User: The target is Immunity protein 53 from Actinomycetes: MDQATARQRWMQQHMTSWLRLAATLRSEGWEAQVTCEAAPVQVEGRLPSGERFYFRARHSDVSLGIGGEDPADIPEWEESESHEEASWLPATDGEAIIRRLALRYAGG

The starting antibody Fv, numbered sequentially along each chain, is: VH: QVQLQQSGPELVRPGVSVKISCKGSGYDILDGSIHWVKQSHAESLEWIGVILPLYGKSNYNQKFKDKATMTVDISSSTAYLELARLTSEDSAIYYCARNEFFDPESLYWGQGTLVTVSS VL: DIVMTQTPKFLLVSAGDKVTITCKASQSLEIDLTWYQQKPGQSPKLLIYYADSRATGVPDRFTGSGYGTDFTFTISTVQAEDLAVYFCQQMYRPPYTFGGGTKVEIK

Computed backbone of the complex, before any changes:
């Protein structure tokens, strides 16, 4: 298989997996959209409880910010975790991180 | 086995209200969302809204905001749609549909409730 | 509101024909588009979710594809039991609007 073709297929699968994660969150009452379709990944919207959120994965960090009335606001709550190669974060890892940090925000 | 059983047909006069029930079994009503849909014709489906009982939240189509009220009785696993001040334009089949969290293909529809508004 | 334009409105086909139905959205849905089948006298039945994922138990002659604003639903070899109205619905942003439907009849 051509190396360029294999890379293109991997990138398409990577993008599709994040789009599926966003759709899954929407089915659970989140508002969610993928705002950067290339690496690094960005997802933003609202929790089911109504607070605005944004998720970023870049460099060696992943972060979830919650609160504020528009995307430019400083979030009222933010936590980050170290993650090697976060710019290429798989959606399965992203799902676990988003859910864990959102649970931490809720007090759990 | 997930099942949604809706209340029977309604034949009513203009100006009254009706309340349609959608009783679920085989699932926890807190673990999903309940949608309501109006079918005026074989080729006309309209989304009325969704209620998420776990979060105590509803989202209505603006078109139906003054017409429809969605509620849930958690203890009986029953969702309700109340339609106010009925006119002939409200005659339709009304469906409830339930989607379970974490399972995007777990979409189940009730059998529908025919509402006929006669003058 | 996101407008869903579904074409064609009606198809009269022979058993074994290929059926193609298109839904066009007024803005991007990403992949959050659903296809339903509604047989006469029945409730809608989920066929395809996330644009291209077939629900459990749905025959493989039913396929979907698309991303963004342009979505396609195909029945590769239509059978007599496929007589129904088919709908798309976007689940990206409320209100979750439906396409206008496509009635498929078998001659």
């Amino acid at each position: 298989m051509d190396q360029a073709t294999a890379r293109q297929r991997w990138m398409q699968q990577h993008m599709t997996s994040w789009l599926r994660l966003a759709a899954t969150l929407r089915s659970e009452g989140w508002e969610a959209q993928v705002t950067c379709e290339a690496a690094p990944v960005q997802v933003e919207g609202r929790l089911p409880s109504g607070e605005r959120f944004y998720f970023r994965a870049r460099h060696s960090d992943v972060s979830l910010g919650i609160g504020g009335e528009d995307p430019a606001d400083i979030p009222e709550w933010e936590e980050s975790e170290s993650h090697e190669e976060a710019s290429w974060l798989p959606a399965t890892d992203g799902e676990a991180i988003i859910r864990r940090l959102a649970l931490r925000y809720a007090g759990g | 086995q997930v099942q949604l059983q809706q209340s029977g047909p309604e034949l009513v006069r203009p100006g009254v209200s009706v309340k349609i029930s959608c009783k679920g079994s085989g699932y926890d009503i807190l673990d999903g969302s309940i949608h309501w849909v109006k079918q005026s014709h074989a080729e006309s489906l309209e989304w009325i809204g969704v209620i998420l009982p776990l979060y105590g939240k509803s989202n209505y189509n603006q078109k139906f905001k003054d017409k429809a009220t969605m509620t849930v009785d958690i203890s009986s696993s029953t969702a309700y749609l109340e339609l106010a001040r009925l006119t002939s334009e409200d005659s339709a089949i009304y469906y409830c549909a339930r989607n379970e969290f974490f399972d995007p293909e777990s979409l189940y529809w009730g059998q529908g409730t025919l509402v006929t508004v006669s003058s | 509101d996101i407008v869903m334009t579904q074409t064609p409105k009606f198809l009269l086909v022979s058993a074994g024909d290929k059926v193609t139905i298109t839904c066009k959205a007024s803005q991007s849905l990403e992949i959050d588009l659903t296809w339903y089948q509604q047989k006469p006298g029945q409730s809608p039945k989920l066929l395809i979710y996330y644009a291209d994922s077939r629900a459990t138990g749905v025959p493989d002659r039913f396929t979907g594809s698309g991303y963004g604003t342009d979505f396609t639903f195909t029945i590769s070899t239509v059978q007599a039991e496929d007589l129904a109205v088919y709908f798309c619905q976007q689940m990206y942003r409320p209100p979750y609007t439906f396409g206008g439907g496509t009635k498929v009849e078998i001659k």

Model: All structures and binding effects here are computed estimates, untested by experiment.

User: VH Y55, in CDR-H2, rests against target P48. Does VH Y55→F enhance binding?

Model: No, predicted binding falls sharply, and the model cannot place the antibody reliably. Only a hydroxyl is removed, so it may matter, though the contacts don't show why. The starting design remains the baseline.

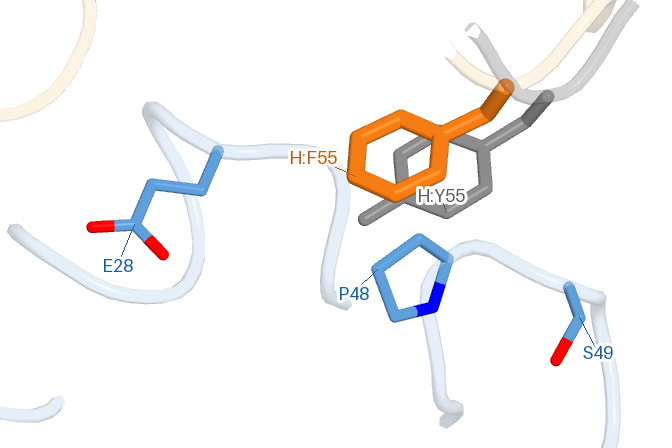
VH Y55→F near target E28, P48 and S49, with the old side chain gray, the new one orange and target residues blue. Throughout, dashed lines are the polar contacts of just the one model drawn; only those that persist from model to model count as bonds in the text.

User: VL Y50, in CDR-L2, lies against target R20 and A23 and hydrogen-bonds to T24. Could you tell me whether VL Y50→E improves affinity?

Model: No, predicted affinity drops steeply, with no dependable pose. Glutamate could pair with target R20, but probably cannot replace an aromatic ring lying along this helix.

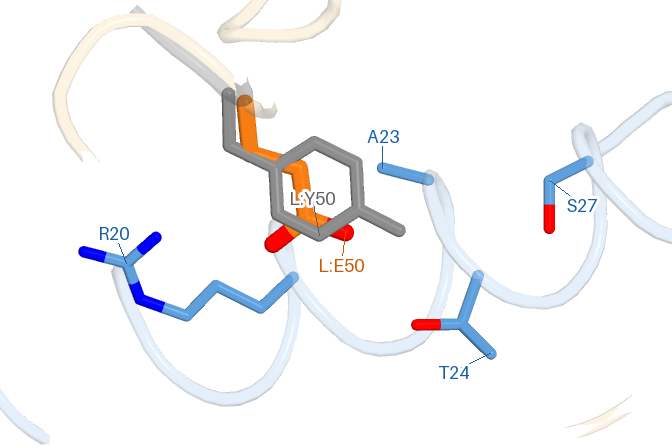
VL Y50→E with target R20, A23, T24 and S27.

User: VH K57 grazes target P48 and S49, VH N99 brushes target S27, and VL P94 has no lasting contact. What happens with VH K57→G/VH N99→R/VL P94→R?

Model: Predicted binding goes up, and this candidate becomes the baseline. VH G57 remains peripheral, while VH R99 packs against target S27. VL R94, in CDR-L3, forms a salt bridge with target E31 and a hydrogen bond to the G29 backbone.

Nearby, VH S33 and L52 now meet target E28, and VH H35 bonds to the target S27 backbone. Some contacts go, including the salt bridge from VL E30 to target R26. The new charge pair plausibly helps, but this candidate cannot separate the replacements.

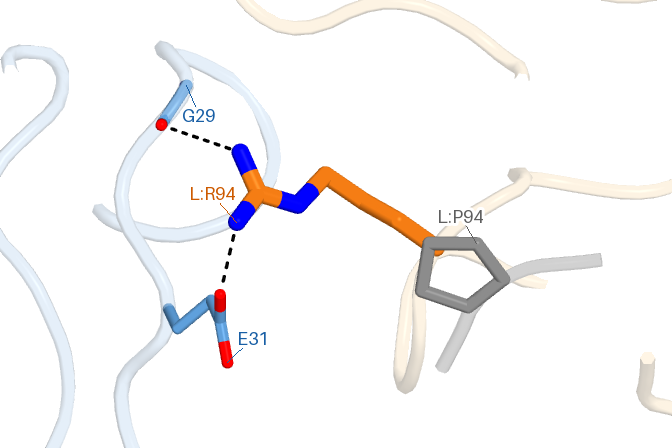
VL P94→R with target G29 and E31.

User: VH S33 now touches target E28, VH Y55 contacts target W30, P48, A102 and L103, and VH F102 lies against target E95 and R99. Is it correct that VH S33→D/VH Y55→T/VH F102→H outperforms the baseline?

Model: Incorrect; it is predicted to do far worse, and its placement is uncertain. Aspartate may repel target E28, and threonine may be too short for the hydrophobic patch, but neither can be singled out.

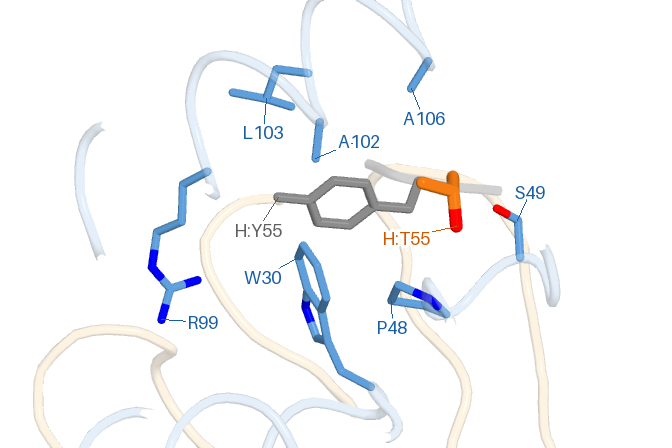
VH Y55→T, overlaid on the earlier pose, with target W30, P48, S49, R99, A102, L103 and A106.

User: VL D32, in CDR-L1, touches target A23 and forms a salt bridge with R26. With those same contacts at VH Y55 and F102, tell me whether VH Y55→F/VH F102→Y/VL D32→Y affects binding.

Model: It seems to: modelled binding weakens greatly, and no convincing pose emerges. Tyrosine at VL 32 gives up the charge that pairs with target R26, a plausible cost, though the other replacements may contribute.

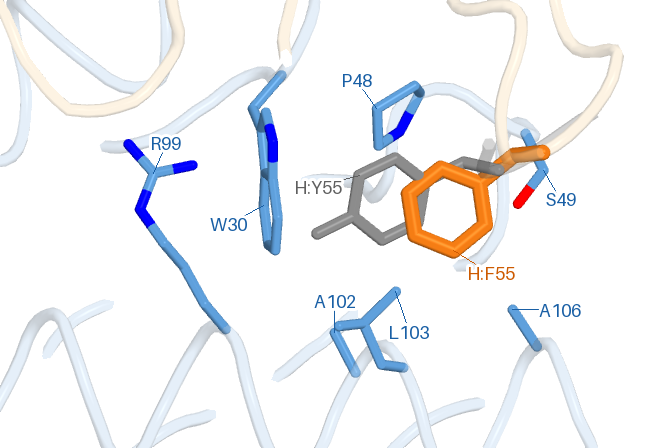
VH Y55→F, overlaid on the earlier pose, with target W30, P48, S49, R99, A102, L103 and A106.

User: Does VH Y55→F alone enhance binding on this baseline, where the tyrosine meets target W30, P48, A102 and L103?

Model: No, it reduces predicted binding. Phenylalanine keeps target W30, P48 and A102 but trades L103 for A106. The hydroxyl may help position the ring, although no hydrogen bond is evident.

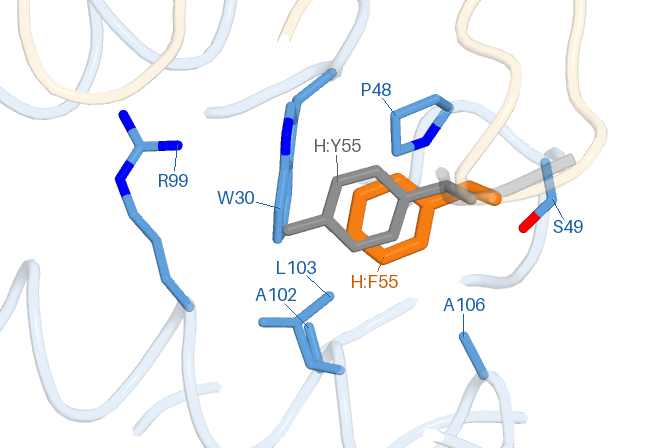
VH Y55→F with target W30, P48, S49, R99, A102, L103 and A106.

User: VH L52, in CDR-H2, sits against target E28 and P48. Could you say whether VH L52→D improves affinity?

Model: No, computed affinity plunges, leaving no trustworthy pose. Aspartate likely sacrifices nonpolar packing while bringing a negative charge close to target E28.

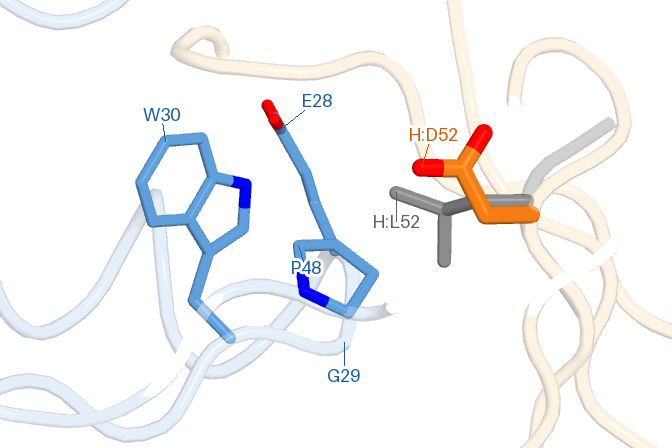
VH L52→D, overlaid on the earlier pose, with target E28, G29, W30 and P48.

User: VL R94 pairs with target E31 and bonds to the G29 backbone. What happens with VL R94→H?

Model: Predicted binding goes down a long way, and the model settles on no clear pose. Histidine is shorter and mostly neutral, so it probably cannot sustain the salt bridge.

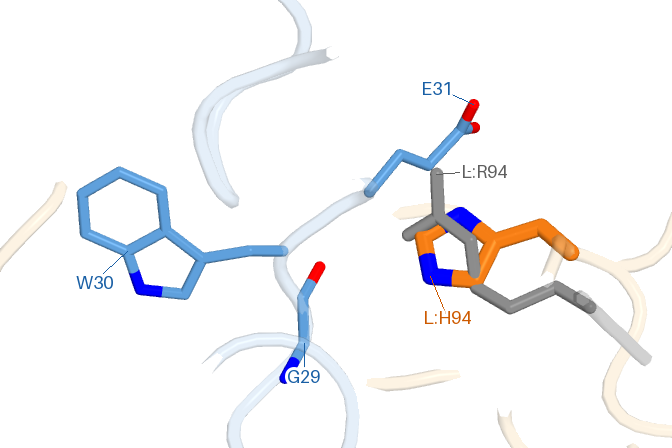
VL R94→H with target G29, W30 and E31.

User: VL E30 only skims target L19 and R26. VL Y92 contacts target R26 and hydrogen-bonds to Q33, and VH Y55 covers the patch around target P48. Is it correct that VH Y55→F/VL E30→M/VL Y92→W outperforms the baseline?

Model: Incorrect; it underperforms in the prediction. VL M30 gains packing with target L19. VL W92 keeps target R26 and touches Q33, but without the hydrogen bond. VH F55 loses target W30 and L103 while gaining A106, and VL Y50 loses its bond to the target T24 backbone. Since VH Y55→F is unfavorable alone, the VL replacements' own effects are unclear.

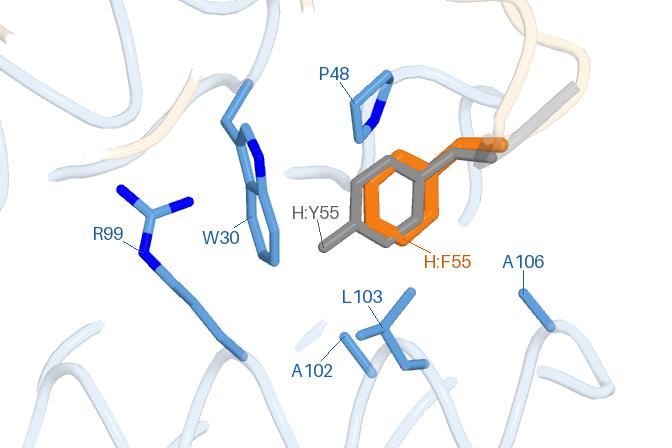
VH Y55→F with target W30, P48, R99, A102, L103 and A106.

User: Tell me whether VL R94→P, restoring the original residue in place of the arginine that engages target G29 and E31, affects binding.

Model: It seems to: predicted binding weakens drastically, with no reliable pose. Proline offers neither a charge nor a hydrogen-bond donor. This reversal isolates the arginine and suggests that the baseline depends on it.

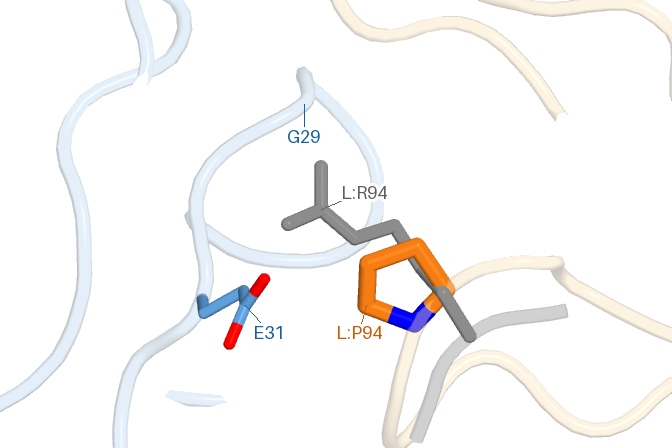
VL R94→P with target G29 and E31.

User: Does VH Y55→E, replacing the ring against target W30, P48, A102 and L103, enhance binding?

Model: No, it greatly reduces modelled binding, and the pose becomes uncertain. A carboxylate is probably a poor match for such nonpolar neighbors.

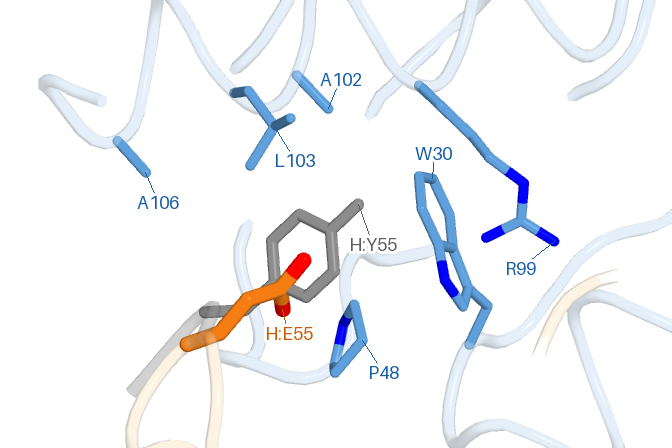
VH Y55→E with target W30, P48, R99, A102, L103 and A106.

User: VL S53, in CDR-L2, hydrogen-bonds to target R20. Could you tell me whether VL S53→T improves affinity?

Model: Yes, predicted affinity improves, making this the baseline. Threonine keeps the bond to target R20, while VL Y50 loses its bond to the target T24 backbone. The contacts don't explain the gain; perhaps the branched side chain holds its hydroxyl more steadily.

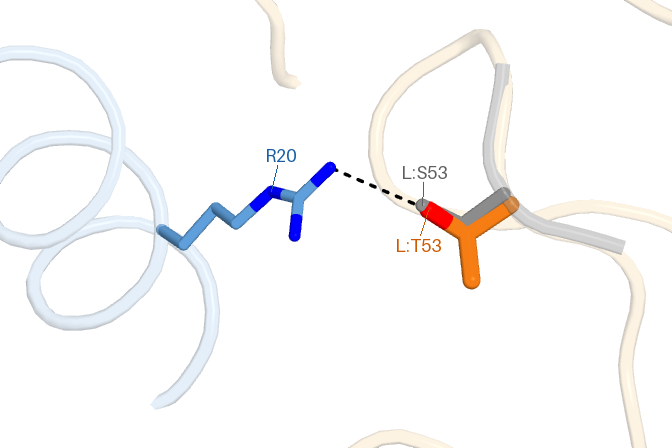
VL S53→T with target R20.

User: VH L52 now contacts target E28, G29 and P48. What happens with VH L52→D here?

Model: Predicted binding again goes down sharply, without a credible pose. Lost packing and repulsion from target E28 remain the likely causes.

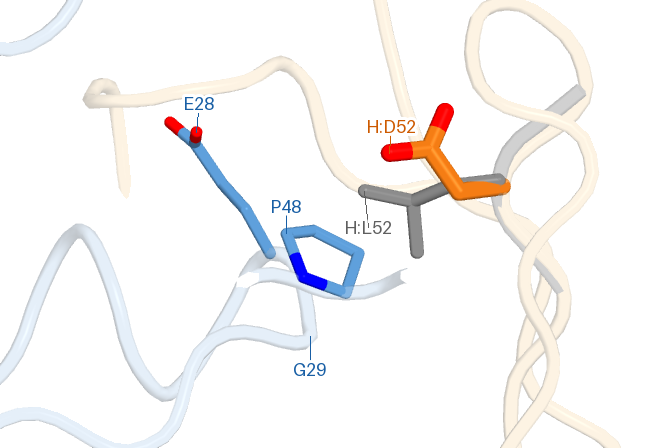
VH L52→D, overlaid on the earlier pose, with target E28, G29 and P48.

User: On this baseline, VH Y55 packs only against target P48. Is it correct that VH Y55→F does better here?

Model: Incorrect; its predicted binding is far weaker. Phenylalanine still meets target P48, but VH S33 loses its packing with target E28. The hydroxyl may influence how the neighboring loops sit, though that small change hardly explains so large a drop.

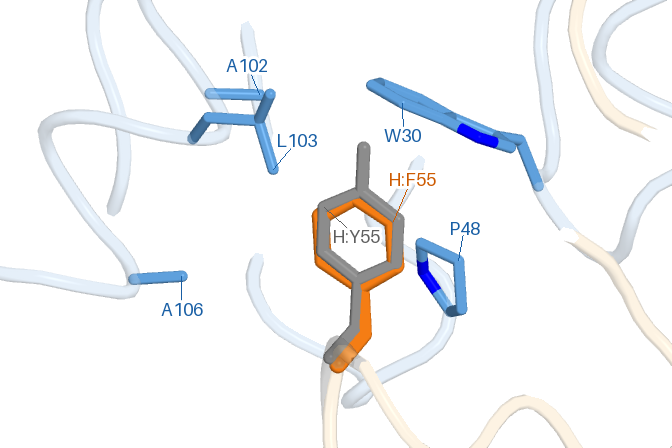
VH Y55→F with target W30, P48, A102, L103 and A106.

User: VH F102, in CDR-H3, rests against target E95 and R99, and its backbone hydrogen-bonds to target E28. Tell me whether VH F102→G affects binding.

Model: It seems to: predicted binding improves, and this candidate becomes the baseline. The backbone bond to target E28 survives, while the ring's contacts vanish. No new contact accounts for the gain, but glycine may let the loop settle with less strain.

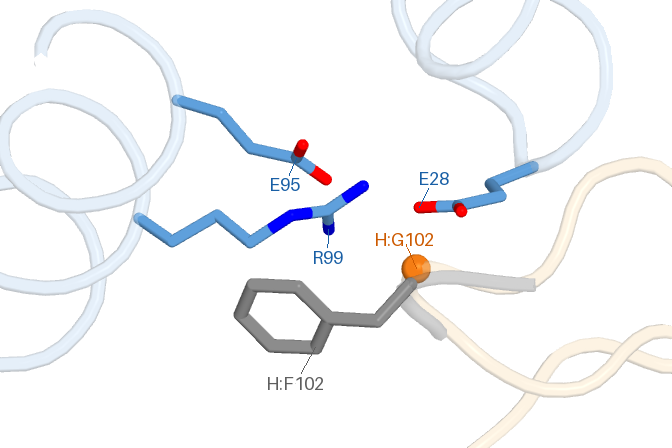
VH F102→G with target E28, E95 and R99.

User: Which design is best overall?

Model: That last candidate, carrying VH K57→G/VH N99→R/VH F102→G/VL S53→T/VL P94→R. It has a confidently modelled interface and is predicted to bind far better than the starting design.

Its sequence is: VH: QVQLQQSGPELVRPGVSVKISCKGSGYDILDGSIHWVKQSHAESLEWIGVILPLYGGSNYNQKFKDKATMTVDISSSTAYLELARLTSEDSAIYYCARREFGDPESLYWGQGTLVTVSS VL: DIVMTQTPKFLLVSAGDKVTITCKASQSLEIDLTWYQQKPGQSPKLLIYYADTRATGVPDRFTGSGYGTDFTFTISTVQAEDLAVYFCQQMYRRPYTFGGGTKVEIK

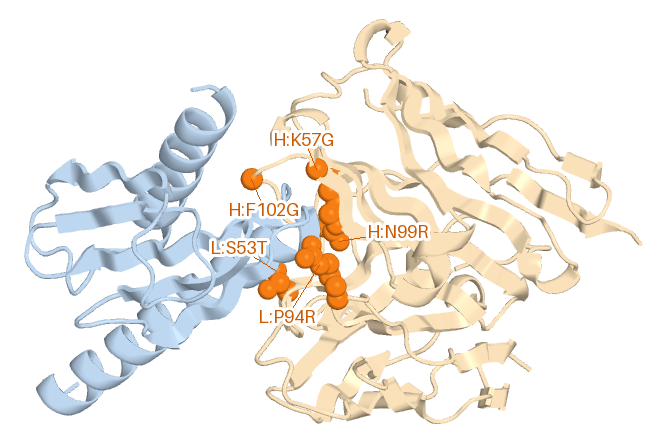
The final complex, with the target pale blue, the binder pale orange and side chains that differ from the start as orange spheres.

User: What does this target want from a binder?

Model: The predictions favor a grip on the target helix running through R20 to E28, the following loop and strand, and P48.

Along the helix, they favor tyrosine at VL 50 and threonine over serine at VL 53. The modelled interface also pairs acidic VL D52 and D32 with target R20 and R26 respectively, and VL Y92 with target Q33, though none of these is varied alone. Target E31 appears to want a long, positive side chain, supplied by VL R94.

Around target E28 and P48, the predictions favor nonpolar leucine at VH 52, tyrosine at VH 55, and glycine over phenylalanine at VH 102, where the backbone makes the contact. VH G57 and R99 are carried along, with their individual value unresolved.

They disfavor acidic residues at VH 52, VH 55 and VL 50, histidine or proline at VL 94, and even the conservative change to phenylalanine at VH 55.